Editing a minibinder against a tetratricopeptide repeat protein

The binder covers a mostly helical surface on a tetratricopeptide repeat protein from Gimesia chilikensis, where aromatic and aliphatic side chains lie among polar and charged ones. It is a 63-residue minibinder that meets this surface with two helices. All structures and binding effects described here are computed, not measured.

Target sequence: MNSDELFEKACLANNNGLWLVSARLFRRLIELKDIRAFSWLADQYQHGKGVSQSQEKAIELYLEAIALGDANSAFNLGACYLSGHHGIDQDYEKGIHFMKLAEELGSELDVQRILDSYHNRM

Starting binder: MKKEARFEIQNRAGQVARAIKEIEDVLSSGKSDEEKSKEVKSLAREAFFWADIIEELLEKEAK

Backbone model:
């Protein structure tokens, strides 16, 4: 099974609430150096999905993926700081910093449009 | 629509649902009314944040 097929299985398991299975598959993907898996597993730790909830492990995984150039992890870490949930104190400056870093790393999302919409709802 | 984009959209929809569930938990908690109001507003903003991402993913995939 190639990395793309394994990633599809992991995402399907996650989306169907098979949390233990998805966490195991994302860990295997990380061992195979599939950078996409970092943000998905980090989300599971952030929310305690099939793993013991750990904000520290979630941040570690996001930062590891960012060091490898993963824009999605920068975007997700920025979102965590903007909303300030699950043990992260809200920090707008850090949130904006990581959102802009996601853009620099190649995020296809319109970061400014998303930030403007978020701000207008404050 | 690409399978990866579909998975991402479904994951973000799950984040919206989770934020709504947390609103219910906050309202059932022993927190003060002031704390409940503040947290409910924050969770509502989070839900809209994920919805905005879903909208952009759908727009990108429609082109």
């Amino acid at each position: 099974m190639n990395s793309d097929e394994l990633f599809e299985k992991a995402c399907l398991a996650n989306n169907n609430g098979l949390w233990l299975v998805s966490a195991r598959l994302f860990r295997r993907l990380i061992e195979l150096k599939d950078i996409r898996a970092f943000s998905w597993l980090a989300d599971q730790y952030q929310h305690g999905k099939g793993v013991s909830q750990s904000q520290e492990k979630a941040i570690e995984l996001y930062l590891e993926a960012i060091a490898l150039g993963d824009a999605n992890s920068a975007f997700n870490l920025g979102a965590c700081y903007l909303s300030g949930h699950h043990g992260i104190d809200q920090d707008y400056e850090k949130g904006i910093h990581f959102m802009k870093l996601a853009e620099e790393l190649g995020s296809e999302l319109d970061v400014q449009r998303i930030l403007d919409s978020y701000h207008n709802r404050m | 629509m690409k399978k990866e984009a579909r998975f991402e959209i479904q994951n973000r929809a799950g984040q919206v649902a989770r934020a709504i569930k947390e609103i219910e938990d906050v309202l059932s908690s022993g927190k003060s009314d002031e704390e409940k109001s503040k947290e409910v507003k924050s969770l509502a903003r989070e839900a809209f944040f994920w919805a905005d991402i879903i909208e952009e993913l759908l727009e990108k995939e429609a082109k």

Each variant is built on and compared with the reference, the best design so far, which is initially the starting binder.

1. R12Y and E22Q change helix 1 residues that hydrogen-bond to target Asn76 and His86, respectively. On helix 2, F49L replaces a ring lying against target Phe75, Ala79, Met99, Ile114 and Tyr118. Placed in the reference, these edits shift predicted binding unfavorably. The binder cannot be positioned reliably, so contacts offer no explanation.

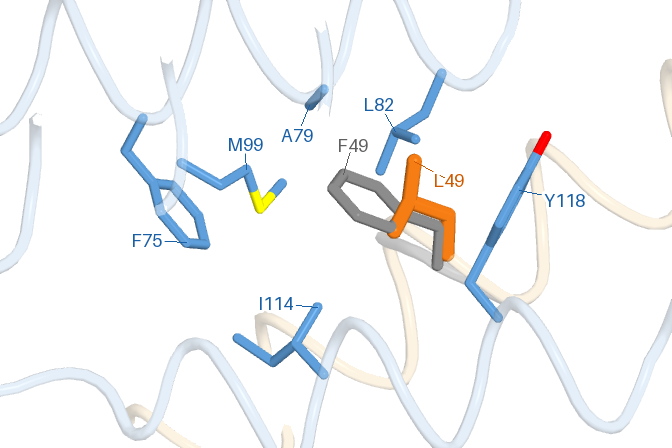
F49L is shown with the old side chain in gray, the new one in orange, and target residues including Phe75, Met99 and Tyr118 in blue. Each close-up shows one of several predicted models, with close polar atoms joined by dashes; the discussion ignores those that don't recur across predictions.

2. I53V shortens a helix 2 side chain resting on target Phe75. The edit is a large predicted gain for binding, and this variant becomes the reference. Val53 touches target Phe75 and Leu109, and binder Trp50 now reaches Phe75 too. Removing one carbon probably lets the helix settle more snugly while keeping the patch hydrophobic.

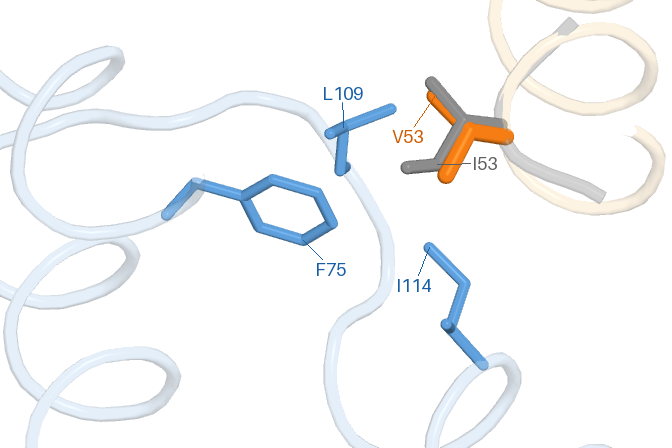
I53V is shown beside target Phe75, Leu109 and Ile114.

3. F7V removes a helix 1 ring touching target Glu8, Cys11, Leu12 and Trp40, while Q15L replaces a hydrogen-bond partner of target Asp43. Carrying both, the binder is predicted to bind far worse than the reference. Val7 still packs against Cys11 and Trp40, but Leu15 only grazes the target, and binder Gln10 and Arg12 lose their hydrogen bonds. The thinner polar network may be responsible.

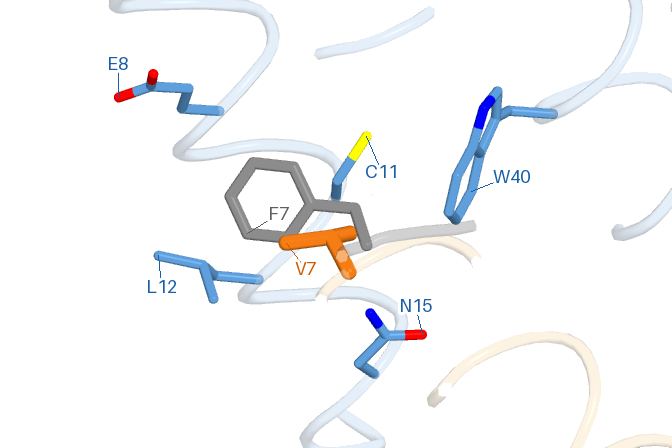
F7V is shown with target Glu8, Cys11, Leu12 and Trp40.

4. R18Y replaces a helix 1 arginine hydrogen-bonded to target His47 and His86, and R45M a helix 2 arginine lying against target Tyr118, Arg121 and Met122. When the pair is modeled, the complex is about as stable, and the reference stays. Tyr18 bonds to the His47 backbone and touches target Lys49, while Met45 retains Tyr118 and Met122. Neither positive charge seems essential.

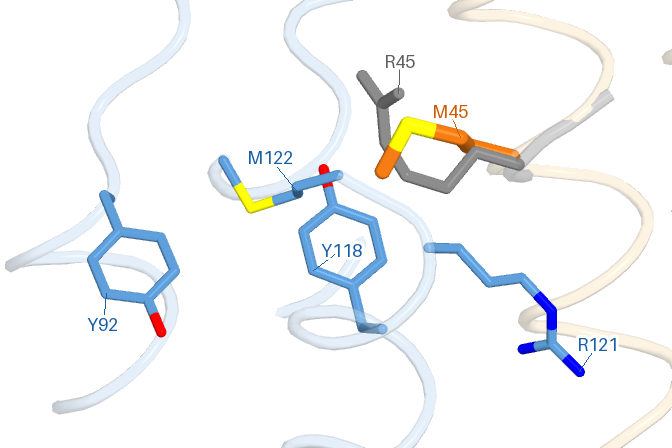
R45M is shown near target Tyr118, Arg121 and Met122.

5. V53Y enlarges the residue against target Phe75 and Leu109, and E55Q neutralizes a helix 2 salt-bridge partner of target Arg113. The edits are expected to leave the binder holding the target less tightly. Tyr53 keeps the same neighbors, Gln55 has no lasting contact, and hydrogen bonds along helix 1 rearrange. The bulky ring may displace the binder, though the lost salt bridge could also matter.

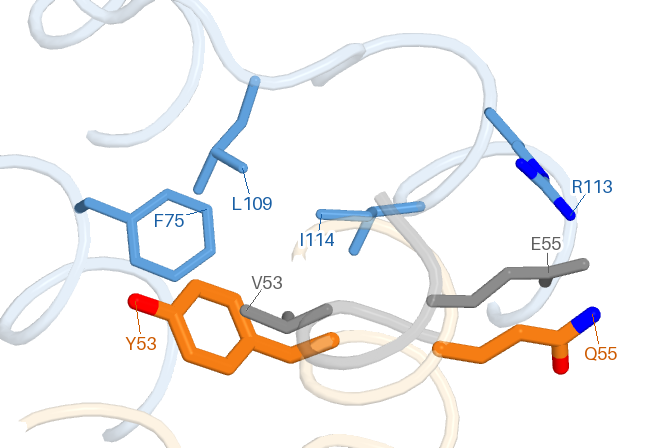
V53Y and E55Q are shown with target Phe75, Leu109 and Arg113.

6. R45F alters the contact with target Tyr118, Arg121 and Met122. E56S shortens a helix 2 glutamate that pairs with target Arg113, touches Ile114 and hydrogen-bonds to the Asp110 backbone, close to that residue's own negative charge. In the reference, these edits shift predicted binding very unfavorably. No dependable arrangement of the complex emerges, leaving the cause unresolved.

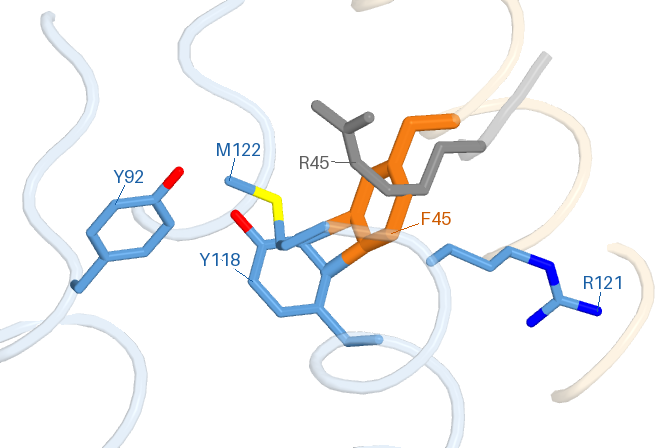
R45F is shown beside target Tyr118, Arg121 and Met122.

7. E4P replaces a helix 1 residue touching target Phe7 and pairing with Arg36. It comes with V53N, facing target Phe75 and Leu109, and E55Q, facing target Arg113. The combination is a large predicted loss for binding. The modeled placement is too uncertain to read, although proline can disturb a helix and asparagine generally suits hydrophobic surroundings poorly.

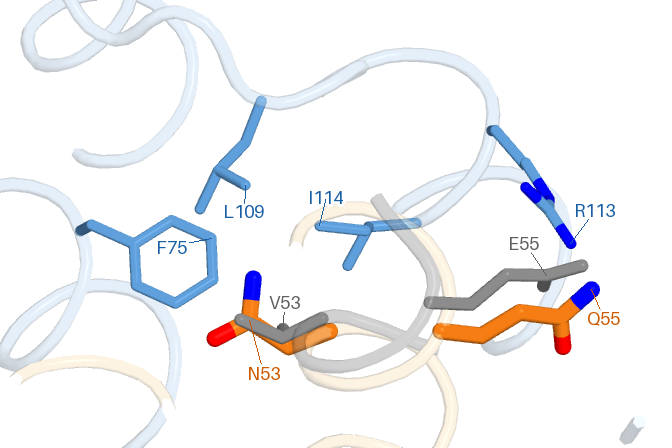
V53N and E55Q are shown with target Phe75, Leu109 and Arg113.

8. N11H changes a helix 1 residue resting on target Trp40, R18H replaces the partner of target His47 and His86, and E56Q neutralizes the glutamate near target Asp110 and Arg113. With these edits, the binder is predicted to bind better than the reference, and takes its place. His11 keeps Trp40 and adds a hydrogen bond to target Asp43, while His18 simply rests on His47. Gln56 gives up the salt bridge but preserves the bond to the Asp110 backbone. The added hydrogen bond and relief of charge repulsion are both plausible causes, but neither is isolated.

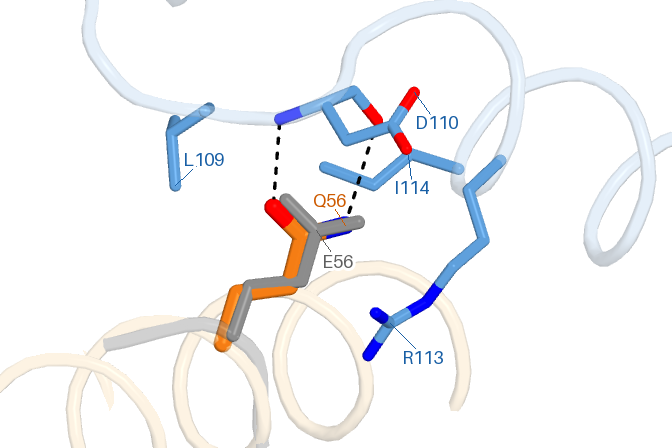
E56Q is shown among target Leu109, Asp110, Arg113 and Ile114.

9. F48D puts an acid in place of a helix 2 ring lying against target Arg121. When it is modeled, the complex is destabilized. Asp48 forms a salt bridge with Arg121, so the contacts do not explain the loss. The cost of stripping water from aspartate, or its low helix propensity, may outweigh the pairing.

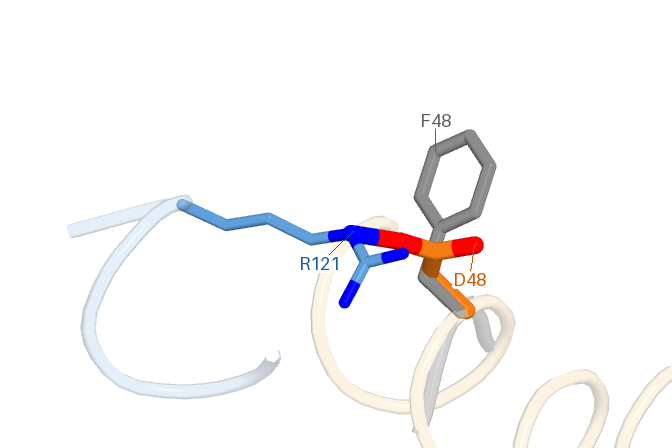
F48D is shown next to target Arg121.

10. Q15R places a positive charge where glutamine hydrogen-bonds to target Asp43. By prediction, it leaves the binder holding on about as tightly, and it is not kept. Arg15 makes a salt bridge with Asp43 and a hydrogen bond to target Tyr62. These may only repay the cost of immobilizing a long, well-hydrated side chain.

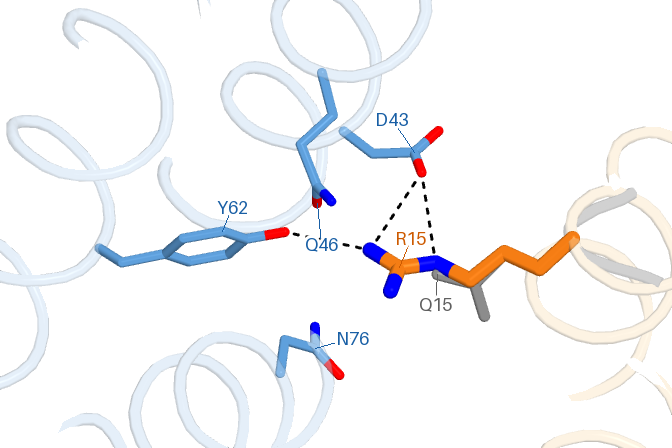
Q15R is shown with target Asp43, Gln46, Tyr62 and Asn76.

11. F7N replaces the ring against target Glu8, Cys11, Leu12 and Trp40, and Q10G removes a helix 1 side chain hydrogen-bonded to target Asn15. Placed in the reference, they shift predicted binding favorably, and both are carried forward. Asn7 hydrogen-bonds to Glu8, still touches Cys11 and Trp40, and makes a backbone hydrogen bond with Asn15, which Gly10 hardly reaches. Asparagine may supply a polar contact that valine could not in variant 3, but the accompanying edits differ.

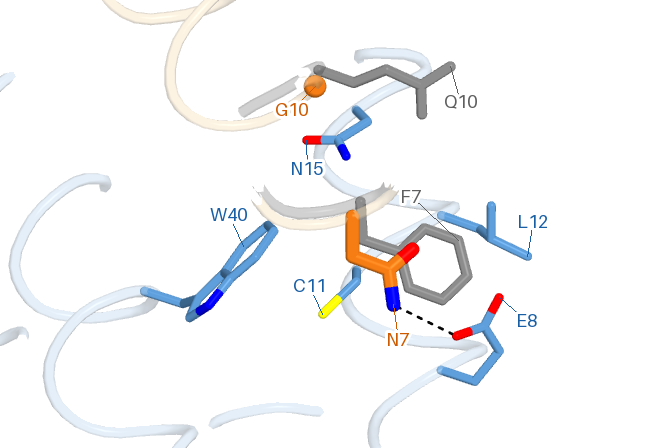
F7N and Q10G are shown with target Glu8, Cys11, Asn15 and Trp40.

12. S42L replaces a helix 2 serine hydrogen-bonded to target His85, and V53S makes the residue against target Phe75 and Leu109 polar. Together they are a large loss for computed binding. Leu42 trades the hydrogen bond for contact with target Ser83. Ser53 retains only Leu109, and binder Phe49 also leaves Phe75, suggesting a loosened hydrophobic patch.

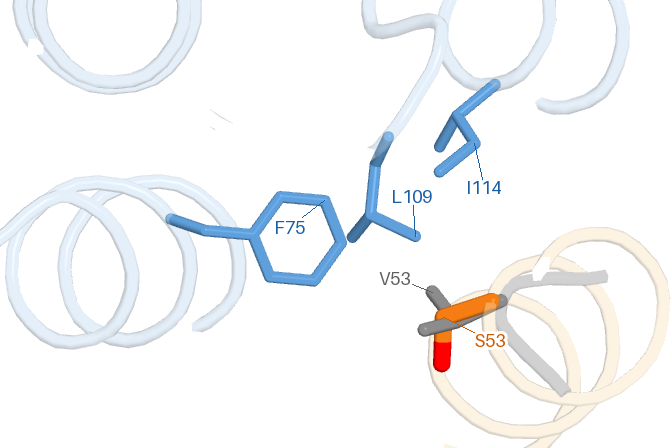
V53S is shown beside target Phe75, Leu109 and Ile114.

13. R45A trims the arginine that hydrogen-bonds to target Tyr118 and touches Arg121 and Met122, while F48G removes the ring on target Arg121. Carrying both, the binder is predicted to bind much like the reference, which stays. Ala45 keeps the same neighbors without the hydrogen bond, and Gly48 scarcely meets Arg121. Large side chains appear dispensable here.

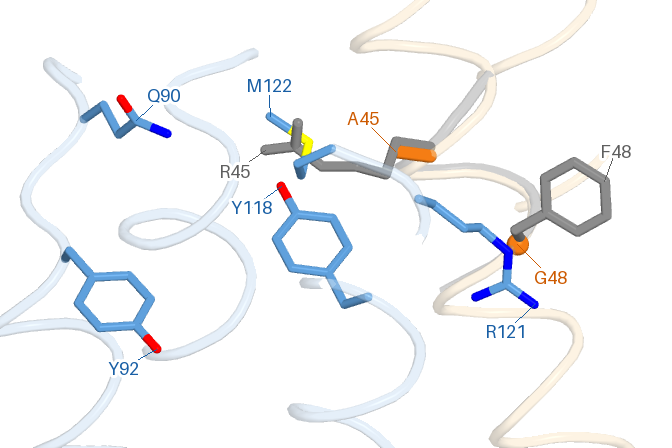
R45A and F48G are shown near target Tyr118, Arg121 and Met122.

14. Q15L replaces the partner of target Asp43, D25K reverses a helix 1 charge with no lasting target contact, and F49L shrinks the residue against target Phe75, Ala79, Met99, Ile114 and Tyr118. When these are modeled, the complex's stability is essentially unaffected, and none is kept. Leu15 makes only glancing contact, Lys25 stays free, and Leu49 loses Met99 and Ile114. Binder Glu46 and Trp50 find new contacts that may compensate. Both leucines are tolerated here, which cautions against blaming them alone for variants 1 and 3.

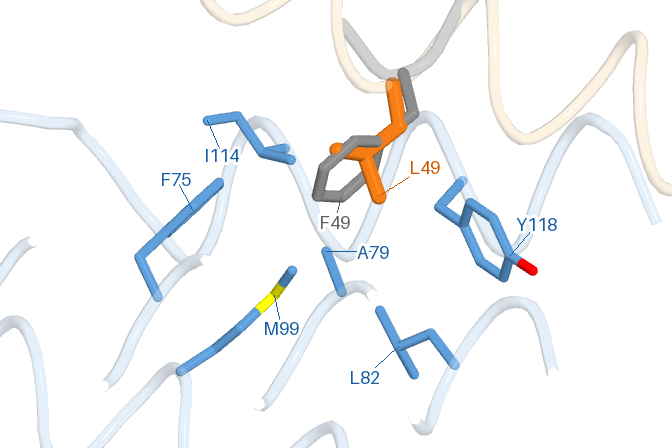
F49L is shown among target Phe75, Ala79, Met99, Ile114 and Tyr118.

15. R6Y changes a helix 1 residue grazing target Glu8 and Asn15, F48Q replaces the ring on target Arg121, and Q56Y enlarges the residue touching target Ile114 and bonded to the Asp110 backbone. The set is expected to leave binding much weaker. Tyr6 finds no steady partner, and Gln48 stays on Arg121. Tyr56 bonds to the backbone of target Glu108 instead, and binder Glu55 loses its salt bridge with target Arg113. Disruption around this target loop is a plausible cause.

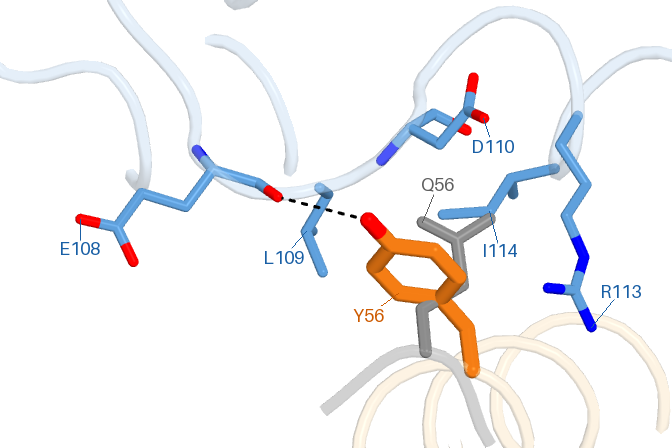
Q56Y is shown with target Glu108, Leu109, Asp110 and Arg113.

16. F48V shrinks the residue resting on target Arg121, and D52E lengthens the helix 2 acid paired with that same arginine. In the reference, they shift predicted binding unfavorably. Both contacts persist, and Glu52 adds a hydrogen bond to target Ser117, so the contacts leave this loss unexplained.

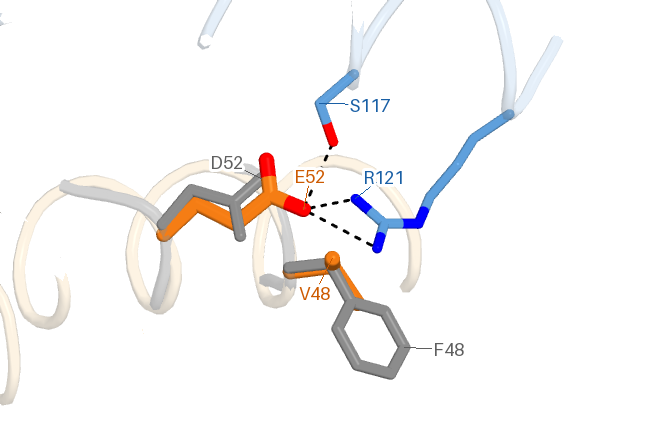
D52E and F48V are shown beside target Ser117 and Arg121.

The best design overall is variant 11, which carries F7N, Q10G, N11H, R18H, I53V and E56Q. It is predicted to bind far better than the starting binder, and its interface is modeled with confidence.

Final binder: MKKEARNEIGHRAGQVAHAIKEIEDVLSSGKSDEEKSKEVKSLAREAFFWADVIEQLLEKEAK

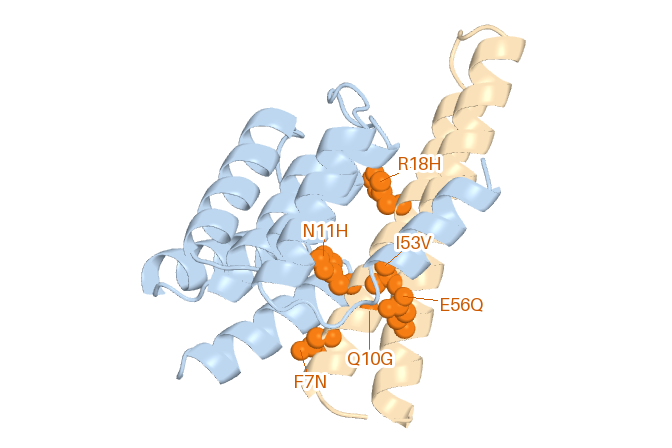
The final complex is shown with the target in pale blue, the binder in pale orange, and side chains that differ from the start as orange spheres.

The predictions favor a closely fitted hydrophobic patch around target Phe75, supplied by binder Phe49, Trp50 and Val53. The clearest preference is for a small nonpolar side chain at position 53: valine far outperforms isoleucine, and variants containing tyrosine, asparagine or serine there all fare worse, though alongside other edits. Nearby, the favored design has a neutral Gln56 bonding to the backbone of target Asp110, with binder Asp52 paired to target Arg121 and binder Glu55 and Glu59 to target Arg113.

On helix 1, the predictions favor side chains that both touch target Trp40 and hydrogen-bond to nearby acids, as binder Asn7 and His11 do, although this evidence comes from grouped edits. Binder positions 15, 18 and 45 accept some variety, and position 49 can take leucine in at least one setting. The models argue against bulk or polarity at binder position 53, aspartate at 48 and, less certainly, serine or tyrosine at 56. An extra salt bridge or hydrogen bond does not by itself ensure better predicted binding.